The starting design was a 119-residue nanobody set against a RelE/StbE family addiction module toxin from an uncultured archaeon, with all three CDRs on the toxin's first strand and neighbouring helices.

Target: MEYQIIWSIKAADQMRSFDRSVAKRIHEKVDQLYQNPERFVEKLVRYPYYRLRVGDYRVILDIKHESVRILILKVGHRSKIYER

Starting nanobody: QVKLEESGGGLVQAGRSLRLSCAASEHIFNFYKVGWFRQAPGKERESVAVIGPFDGSTSYADSVKGRFTISRDNAKKTLYLQMNSLKPEDTAVYYCAASGSSRSSFPSWGQGTQVTVSS

Modelled complex:
């Protein structure tokens, strides 16, 4: 089963703010989610979303199993990712 | 959802050039995989050219190598296909496509633009 990966406008804007090497590394790890995403993500305790860890960065995402889609909601440094 | 709209198709003489454009409803960001596909009457749809994320590697069908060039302009939110030295066998409906993953297939497609190459 192959998941469609969709980047929100917020997540895309955040990716553009990172160094190219950081953005590339995050993208490569997100690519791994296209099959068996549950192998790579952690369910968040306080929210109905998942987290992917990439070094000091975090990717917050939603997995829509019924439509086989992964929505990349936001990306940021671990010290800031949970702020508004 | 990414919406894609192709333009630039038409009737052109063999040996001449044509440039296709694909506008997106969202930014075609430098981290999207994007590509051009084509389907001639009675044939299966085939990949023509694909460009990966991050100044990514390009790949071309053998039948178009050296003649076609895929590119994108993130500031204009546009994907291009430059088609030089056109041949009658290039006649097809051309589609642009996009994926947020370099590993998955293409879930988002345009409606297509007709290219007809006369001898």
């Amino acid at each position: 089963m192959e998941y469609q990966i969709i980047w929100s406008i917020k997540a895309a804007d955040q990716m553009r703010s990172f160094d190219r090497s950081v953005a590339k590394r995050i993208h490569e790890k997100v690519d791994q989610l296209y099959q068996n995403p549950e192998r790579f993500v952690e369910k968040l305790v306080r929210y109905p979303y998942y987290r992917l860890r990439v070094g000091d960065y975090r990717v917050i995402l939603d997995i829509k199993h019924e439509s086989v889609r992964i929505l990349i909601l936001k990306v940021g440094h671990r010290s800031k990712i949970y702020e508004r | 959802q990414v919406k894609l709209e192709e333009s630039g198709g038409g009737l052109v003489q063999a040996g001449r050039s044509l440039r296709l454009s694909c506008a997106a409803s969202e930014h075609i960001f430098n981290f999207y995989k994007v590509g051009w596909f084509r389907q001639a009457p009675g044939k299966e749809r085939e990949s023509v050219a694909v460009i990966g994320p991050f100044d990514g590697s390009t790949s071309y069908a053998d039948s178009v190598k050296g003649r076609f060039t895929i590119s994108r302009d993130n500031a204009k939110k546009t994907l291009y296909l430059q088609m030089n030295s056109l041949k009658p066998e290039d006649t097809a409906v051309y589609y642009c496509a996009a994926s947020g993953s370099s590993r998955s297939s293409f879930p988002s497609w345009g409606q297509g633009t007709q290219v007809t190459v006369s001898s």

All structures and binding effects here were computed, not measured. Numbering runs sequentially along each chain and follows no antibody scheme.

In CDR1, F29 lay against target A12 and R16, F31 sat among target W7, A12, M15 and H27, and Y32 held target W7. CDR2 rested on a helix, with P53 on target H27 and F54 across target A23, K24 and H27. In CDR3, G100 bonded through its backbone to target W7, residues S101, S102 and R103 gathered around target D31, and P107 leaned on target Q4.

## Candidate 1: F31Y

F31Y added a hydroxyl to the binder ring that sat among target W7, A12, M15 and H27. Predicted binding went down, and the mutation was dropped. The complex had no reliable pose, so I can only suspect that this largely nonpolar patch accommodated the longer, more polar side chain poorly.

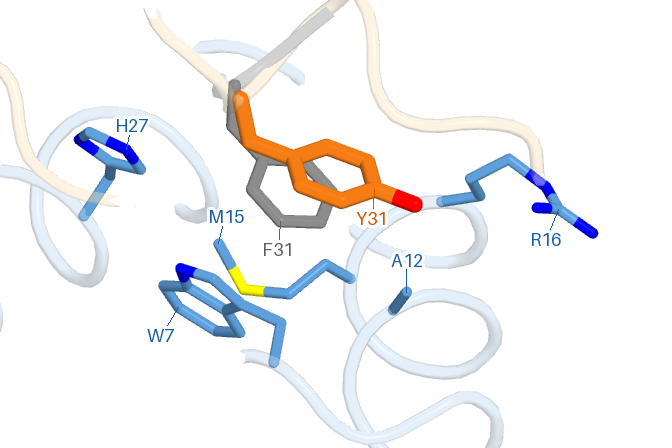
F31Y beside target W7, A12, M15 and H27, with the old side chain gray, the new one orange and target residues blue. Here and below, any dashes link polar atoms that lie close in one sampled model; only those that persist from model to model count as bonds in the text.

## Candidate 2: S101K

Binder S101, which touched target I5 and hydrogen-bonded to target D31, became lysine. This variant was predicted to bind far worse and was discarded. It could not be placed with confidence. Lysine might seem a natural partner for aspartate, but it was probably too long for this space.

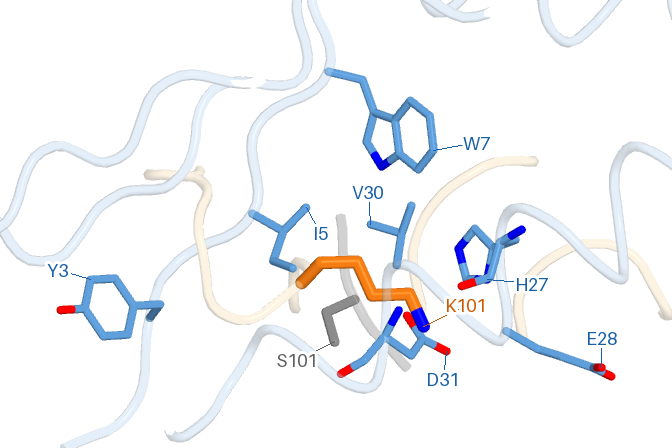
S101K laid onto the earlier pose, near target I5, W7 and D31.

## Candidate 3: V34I

Binder V34, in CDR1, had no consistent contact with the target. Changing it to isoleucine left modelled binding about as it was, and valine stayed. The isoleucine made no lasting contact either, so its extra carbon presumably had nothing to offer the interface.

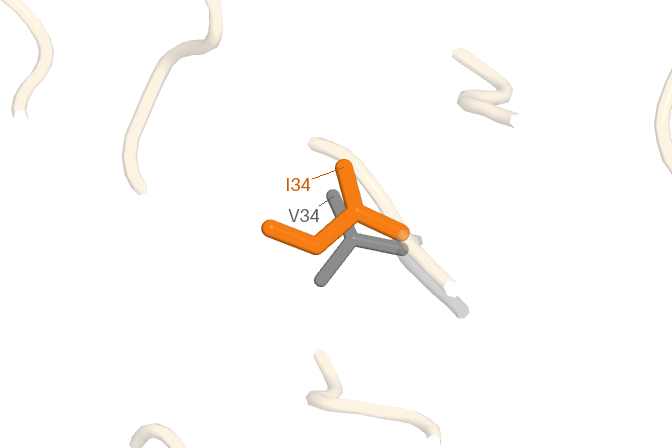
V34I, with no target residue close enough to draw.

## Candidate 4: F31R

F31R put arginine in place of the binder phenylalanine lying against target W7, A12, M15 and H27. So mutated, the nanobody was expected to bind far less strongly, and it was set aside. No dependable pose emerged. Burying a charge against tryptophan, alanine and methionine was the likely cost.

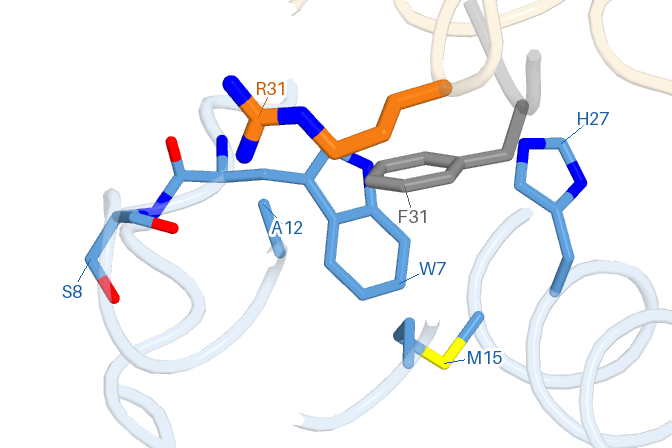
F31R laid onto the earlier pose, among target W7, A12, M15 and H27.

## Candidate 5: Y32F/D55N/S101D

Three binder residues changed together. Y32 had packed against target W7 and bonded to its backbone, D55 had grazed target R20, and S101 had met target I5 and D31. Predicted binding fell sharply, and none of the mutations was kept. The pose was uncertain. Losing the tyrosine hydroxyl and placing an acid beside target D31 were both plausible liabilities, but their effects could not be separated.

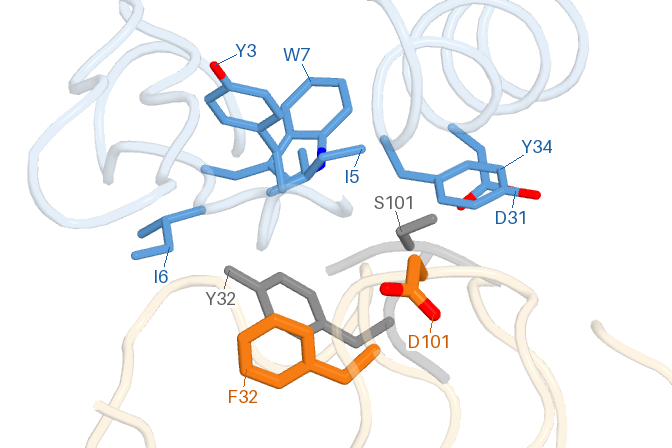
S101D and Y32F near target I5, W7, D31 and Y34.

## Candidate 6: F31L

F31L made the binder side chain facing target W7, A12, M15 and H27 aliphatic. The variant was predicted to bind better and became the best design so far. Leucine retained all four contacts and the backbone hydrogen bond to target H27, although binder F29 came off target A12. The contacts alone did not explain the gain; a smaller hydrophobe may simply have fitted more comfortably.

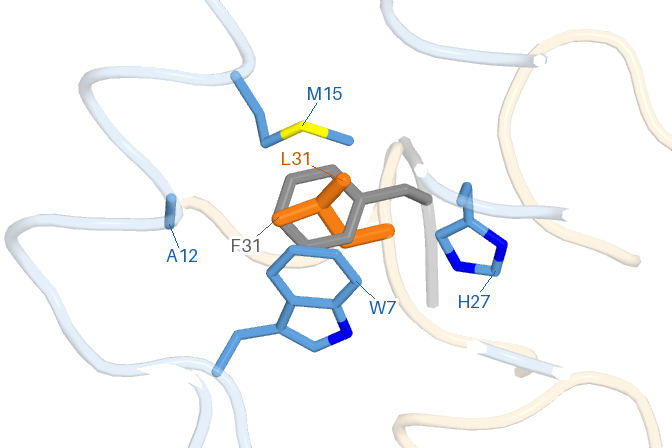
F31L among target W7, A12, M15 and H27.

## Candidate 7: S104N

Binder S104 only brushed target E2 and Y3. Asparagine there left predicted binding essentially unchanged and was not adopted. It hydrogen-bonded to target E2 and the Y3 backbone, while a salt bridge between binder D55 and target R20 disappeared. The gains and the loss may have cancelled.

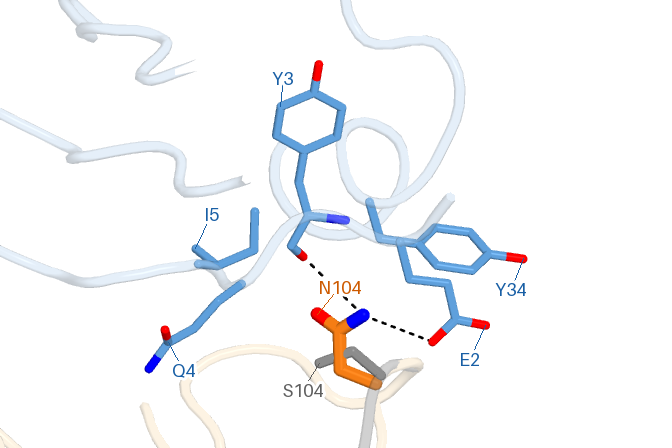
S104N near target E2, Y3 and Q4.

## Candidate 8: S101N

Binder S101, by now packing only against target I5, became asparagine. With this mutation the nanobody was expected to bind more strongly, and it was carried forward alongside F31L. N101 touched target I5, D31 and Y34 and hydrogen-bonded to both the side chain and backbone of D31. A compact, neutral amide apparently gave useful reach without lysine's length or charge.

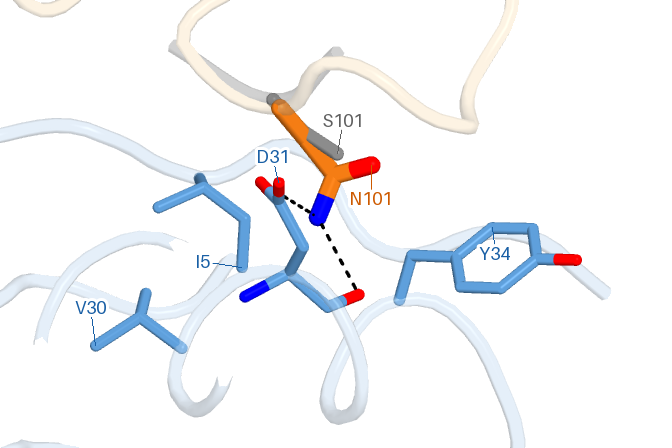
S101N among target I5, V30, D31 and Y34.

## Candidate 9: R103S

R103S cut back the binder arginine that lay across target D31 and Y34. Computed binding went down, so arginine remained. Serine reached only Y34. Binder N101 gained a bond to the target Y3 backbone but lost its packing on target D31 and its bond to that backbone, and binder G100 let go of target W7. The cost may have come from how the whole loop resettled in this background.

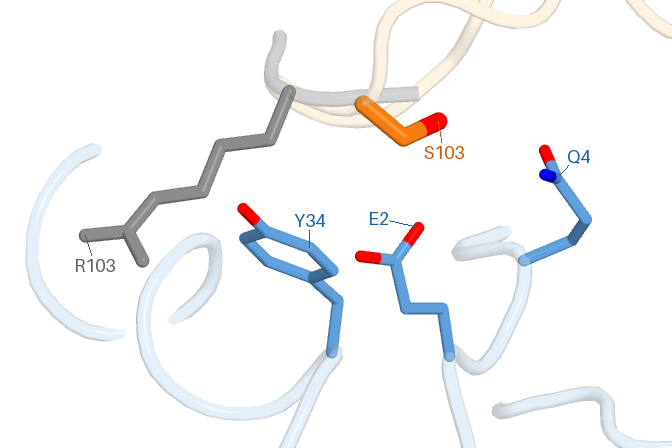
R103S near target E2, Q4 and Y34, with the old binder laid onto the new pose.

## Candidate 10: Y32W

Binder Y32, which packed against target W7 and hydrogen-bonded to its backbone, became tryptophan. The variant was predicted to bind worse and was dropped. W32 merely skimmed target I5, I6 and W7, suggesting that the bulkier ring could not reproduce tyrosine's combination of packing and a well-placed hydroxyl.

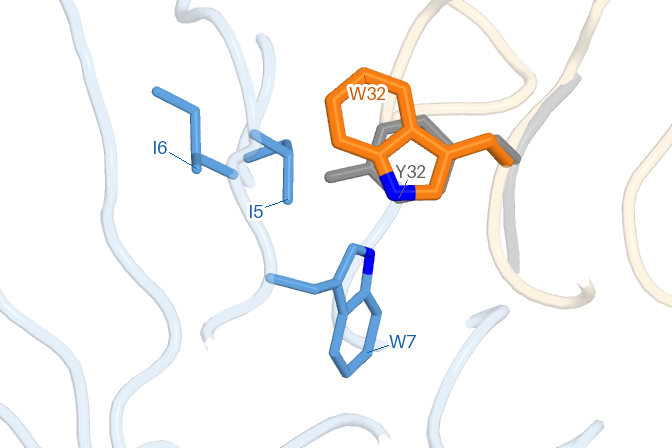
Y32W beside target I5, I6 and W7.

## Candidate 11: F29L/G52T/R103S

At this stage neither binder F29 nor G52 contacted the target consistently, while R103 still lay on target D31 and Y34. Together, F29L/G52T/R103S strengthened predicted binding, and all three entered the best design so far.

L29 and T52 made no stable contacts, and S103 touched only target Y34. Elsewhere, binder H27 met target R16, binder D55 formed a salt bridge with target K24, and binder S99 bonded to target Q4. Binder G100 lost target W7, and N101 lost target I5 and the D31 backbone. Since R103S alone had fared worse, one or both companions probably helped indirectly, perhaps by reshaping the loops.

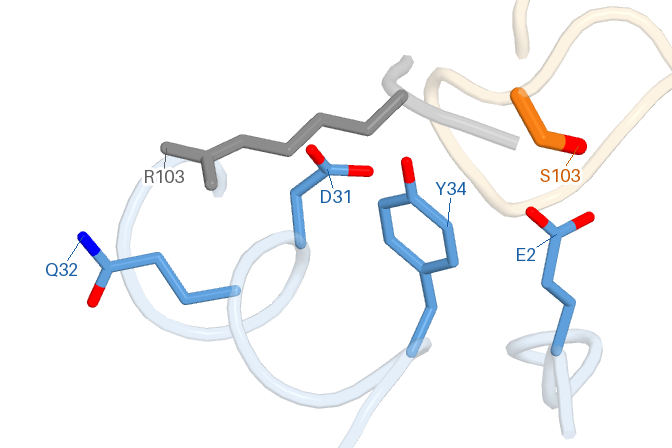
R103S near target E2, D31, Q32 and Y34.

## Candidate 12: S103K

S103K returned a long, positive side chain to the binder position touching target Y34. The resulting nanobody was expected to bind less strongly, and serine stayed. Lysine reached target D31 as well as Y34, and binder G100 and N101 recovered the contacts they had just lost. However, the bonds from binder S99 and G100 to target Q4, and from N101 to the target Y3 backbone, disappeared. In this background, that hold on the strand seemed to be worth more.

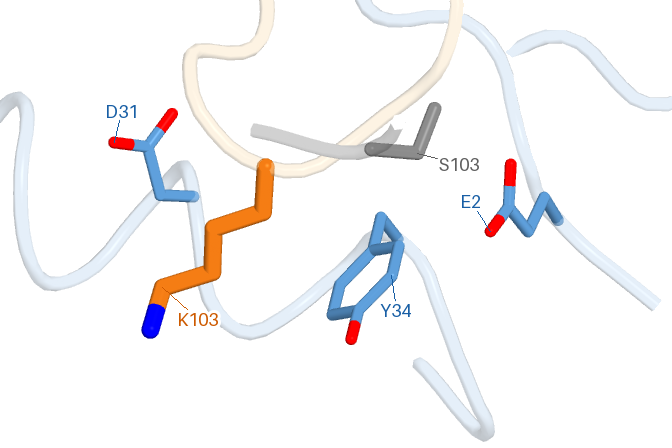
S103K near target E2, D31 and Y34.

## Candidate 13: I28V

I28V trimmed a carbon from a binder residue that only grazed target A12. Predicted binding went up, and the mutation was kept. Valine itself had no persistent contact, but binder E26 formed a salt bridge with target R16, and binder H27 packed against target A12 and bonded to D13. Binder L31 gave up its packing on target H27. The smaller residue probably let the start of CDR1 settle against the helix.

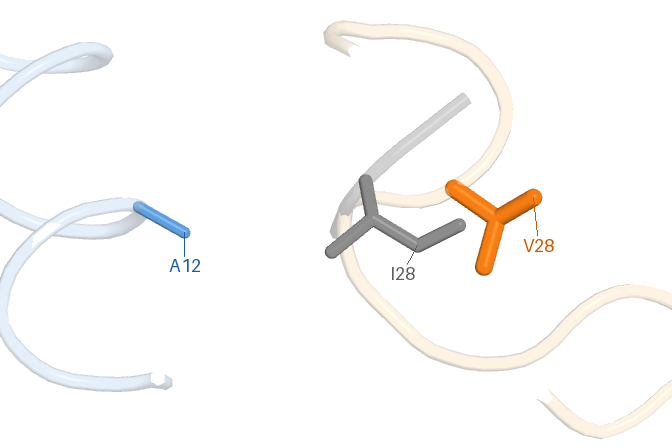
I28V beside target A12.

## Candidate 14: L31Y

Binder L31, nestled against target W7, A12 and M15 with its backbone bonded to target H27, became tyrosine. This variant bound worse in the prediction and was not retained. Tyrosine kept those contacts, adding packing on target H27 and a bond to the target A12 backbone. Yet binder E26 lost its salt bridge to target R16, and binder H27 its packing on target D13. Making room for the longer side chain may have displaced these neighbours.

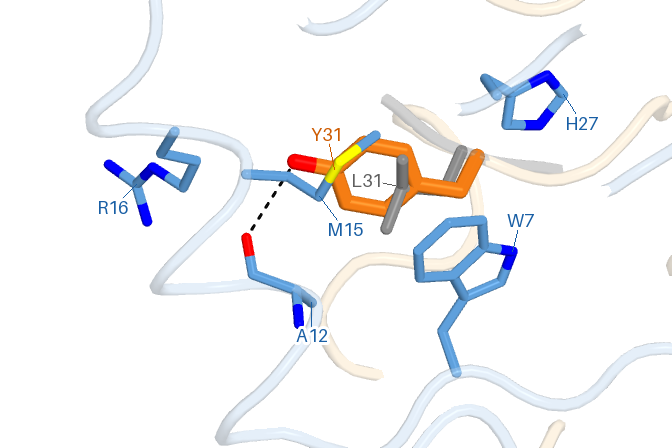
L31Y among target W7, A12, M15, R16 and H27.

## Candidate 15: S105Q

Binder S105 made only glancing contact with target Q4. Glutamine there left computed binding about the same and was not taken forward. It merely brushed target E2 and Q4, as one might expect of a position at the rim of the interface.

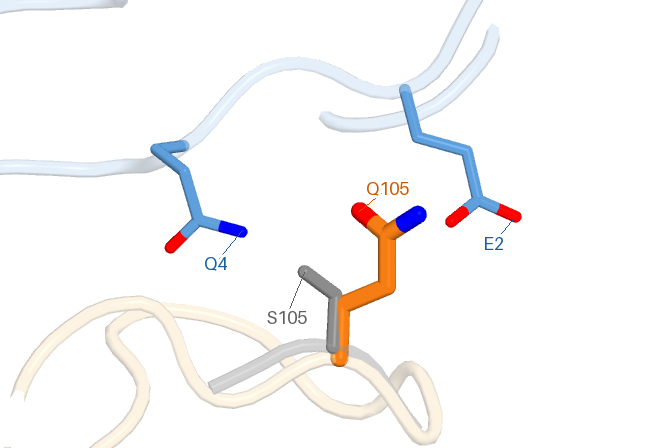
S105Q near target E2 and Q4.

## Candidate 16: Y32L

Y32L removed both the ring and the hydroxyl of the binder residue holding target W7. With it, the nanobody was expected to bind far less strongly, so tyrosine stayed. Leucine scarcely reached target Q4 and I5, the pose shifted, and binder E26 and H27 lost contacts with target R16, A12 and D13. Tyrosine therefore seemed to help position CDR1 as a whole.

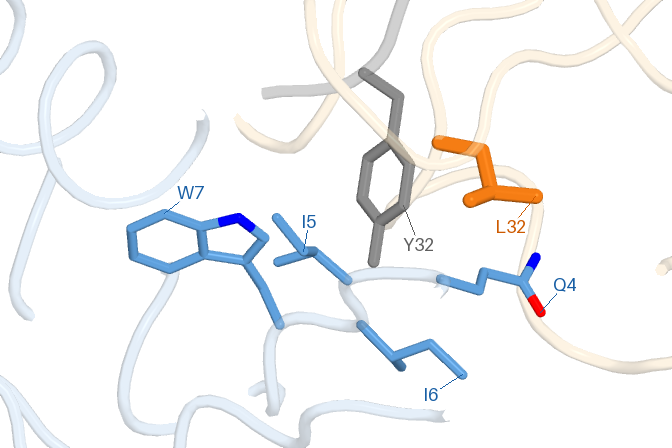
Y32L beside target Q4, I5, I6 and W7.

## Candidate 17: S99R

Binder S99, hydrogen-bonded to target Q4, became arginine. Predicted binding dropped steeply, and the mutation was rejected. Arginine hardly touched Q4, and binder G100 lost its backbone bond to the same residue. New packing by binder N101, S102 and S103 on target I5, Y34 and E2, respectively, did not compensate. A small side chain was probably needed for the close approach to Q4.

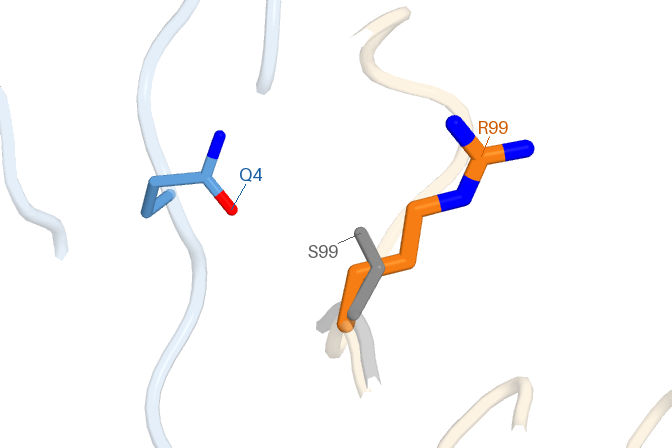
S99R beside target Q4.

## Candidate 18: F54S

Binder F54, which covered target A23, K24 and H27 and bonded through its backbone to target R20, became serine. The variant was modelled as binding far worse and was discarded. No convincing pose remained. Serine presumably could not replace the broad nonpolar surface that the ring laid on this helix.

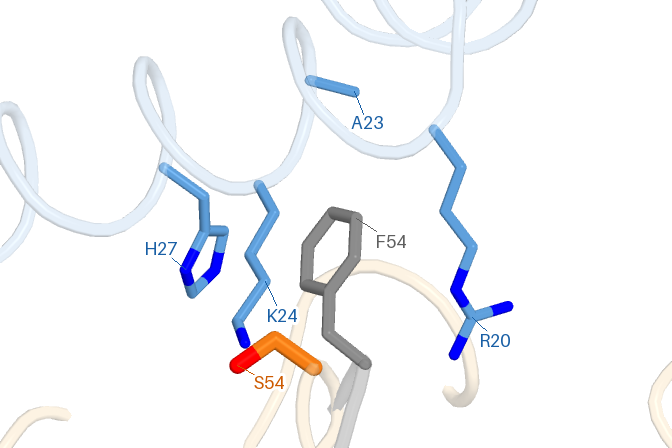
F54S laid onto the earlier pose, against target R20, A23, K24 and H27.

## Candidate 19: S102Y

Binder S102 hydrogen-bonded to target D31 through both its backbone and its side chain. Tyrosine there weakened predicted binding and was not kept. It packed against target D31 and Y34 but made neither bond. Serine's hydroxyl, being close to its own backbone, probably let both groups grip the aspartate at once.

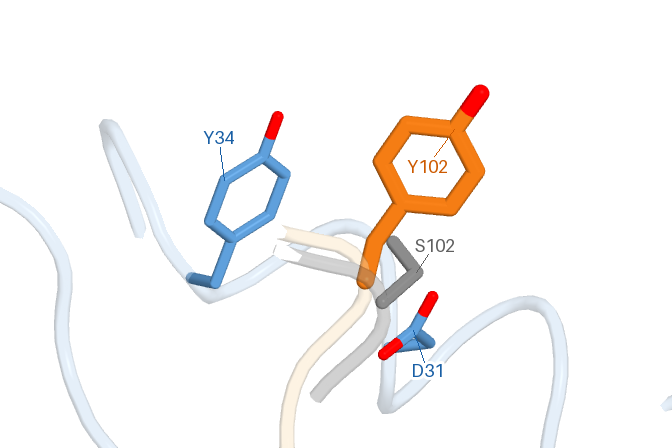
S102Y beside target D31 and Y34.

## The best design and the target's preferences

The best design overall was candidate 13, carrying I28V/F29L/F31L/G52T/S101N/R103S. It was predicted to bind far better than the start, with a confidently modelled interface.

Final nanobody: QVKLEESGGGLVQAGRSLRLSCAASEHVLNLYKVGWFRQAPGKERESVAVITPFDGSTSYADSVKGRFTISRDNAKKTLYLQMNSLKPEDTAVYYCAASGNSSSSFPSWGQGTQVTVSS

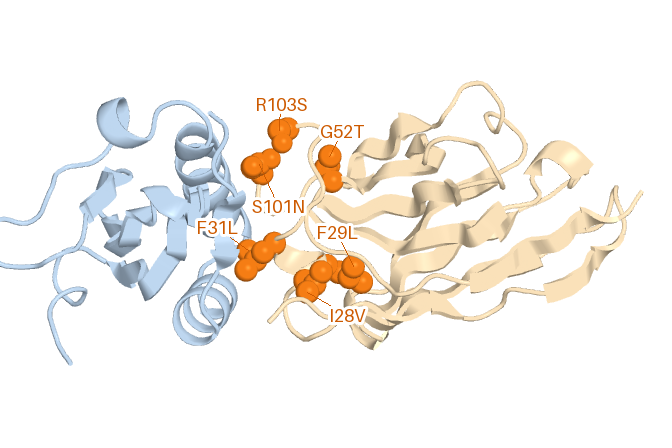
The final complex, with the target pale blue, the binder pale orange and side chains that differ from the start as orange spheres.

The predictions favored three anchors on the binder: leucine at 31 for the nonpolar patch of target W7, A12 and M15, tyrosine at 32 to pack on and bond to target W7, and phenylalanine at 54 across target A23, K24 and H27. Around them, binder E26 and D55 paired with target R16 and K24, and binder H27 bonded to target D13. Residues with little contact of their own also mattered, with valine preferred to isoleucine at binder position 28.

In CDR3, the predictions favored small residues able to hydrogen-bond: S99 and the G100 backbone for target Q4, N101 for the target Y3 backbone, and S102 for target D31. Serine at binder 103 was favored only in the company of F29L/G52T. On the binder, the predictions argued against tyrosine or arginine at 31, replacing Y32, stripping the ring from 54, long positive side chains at 99 or 101, and a bulky ring at 102. Added contacts were no guarantee of better predicted binding when they cost hydrogen bonds or salt bridges already in place.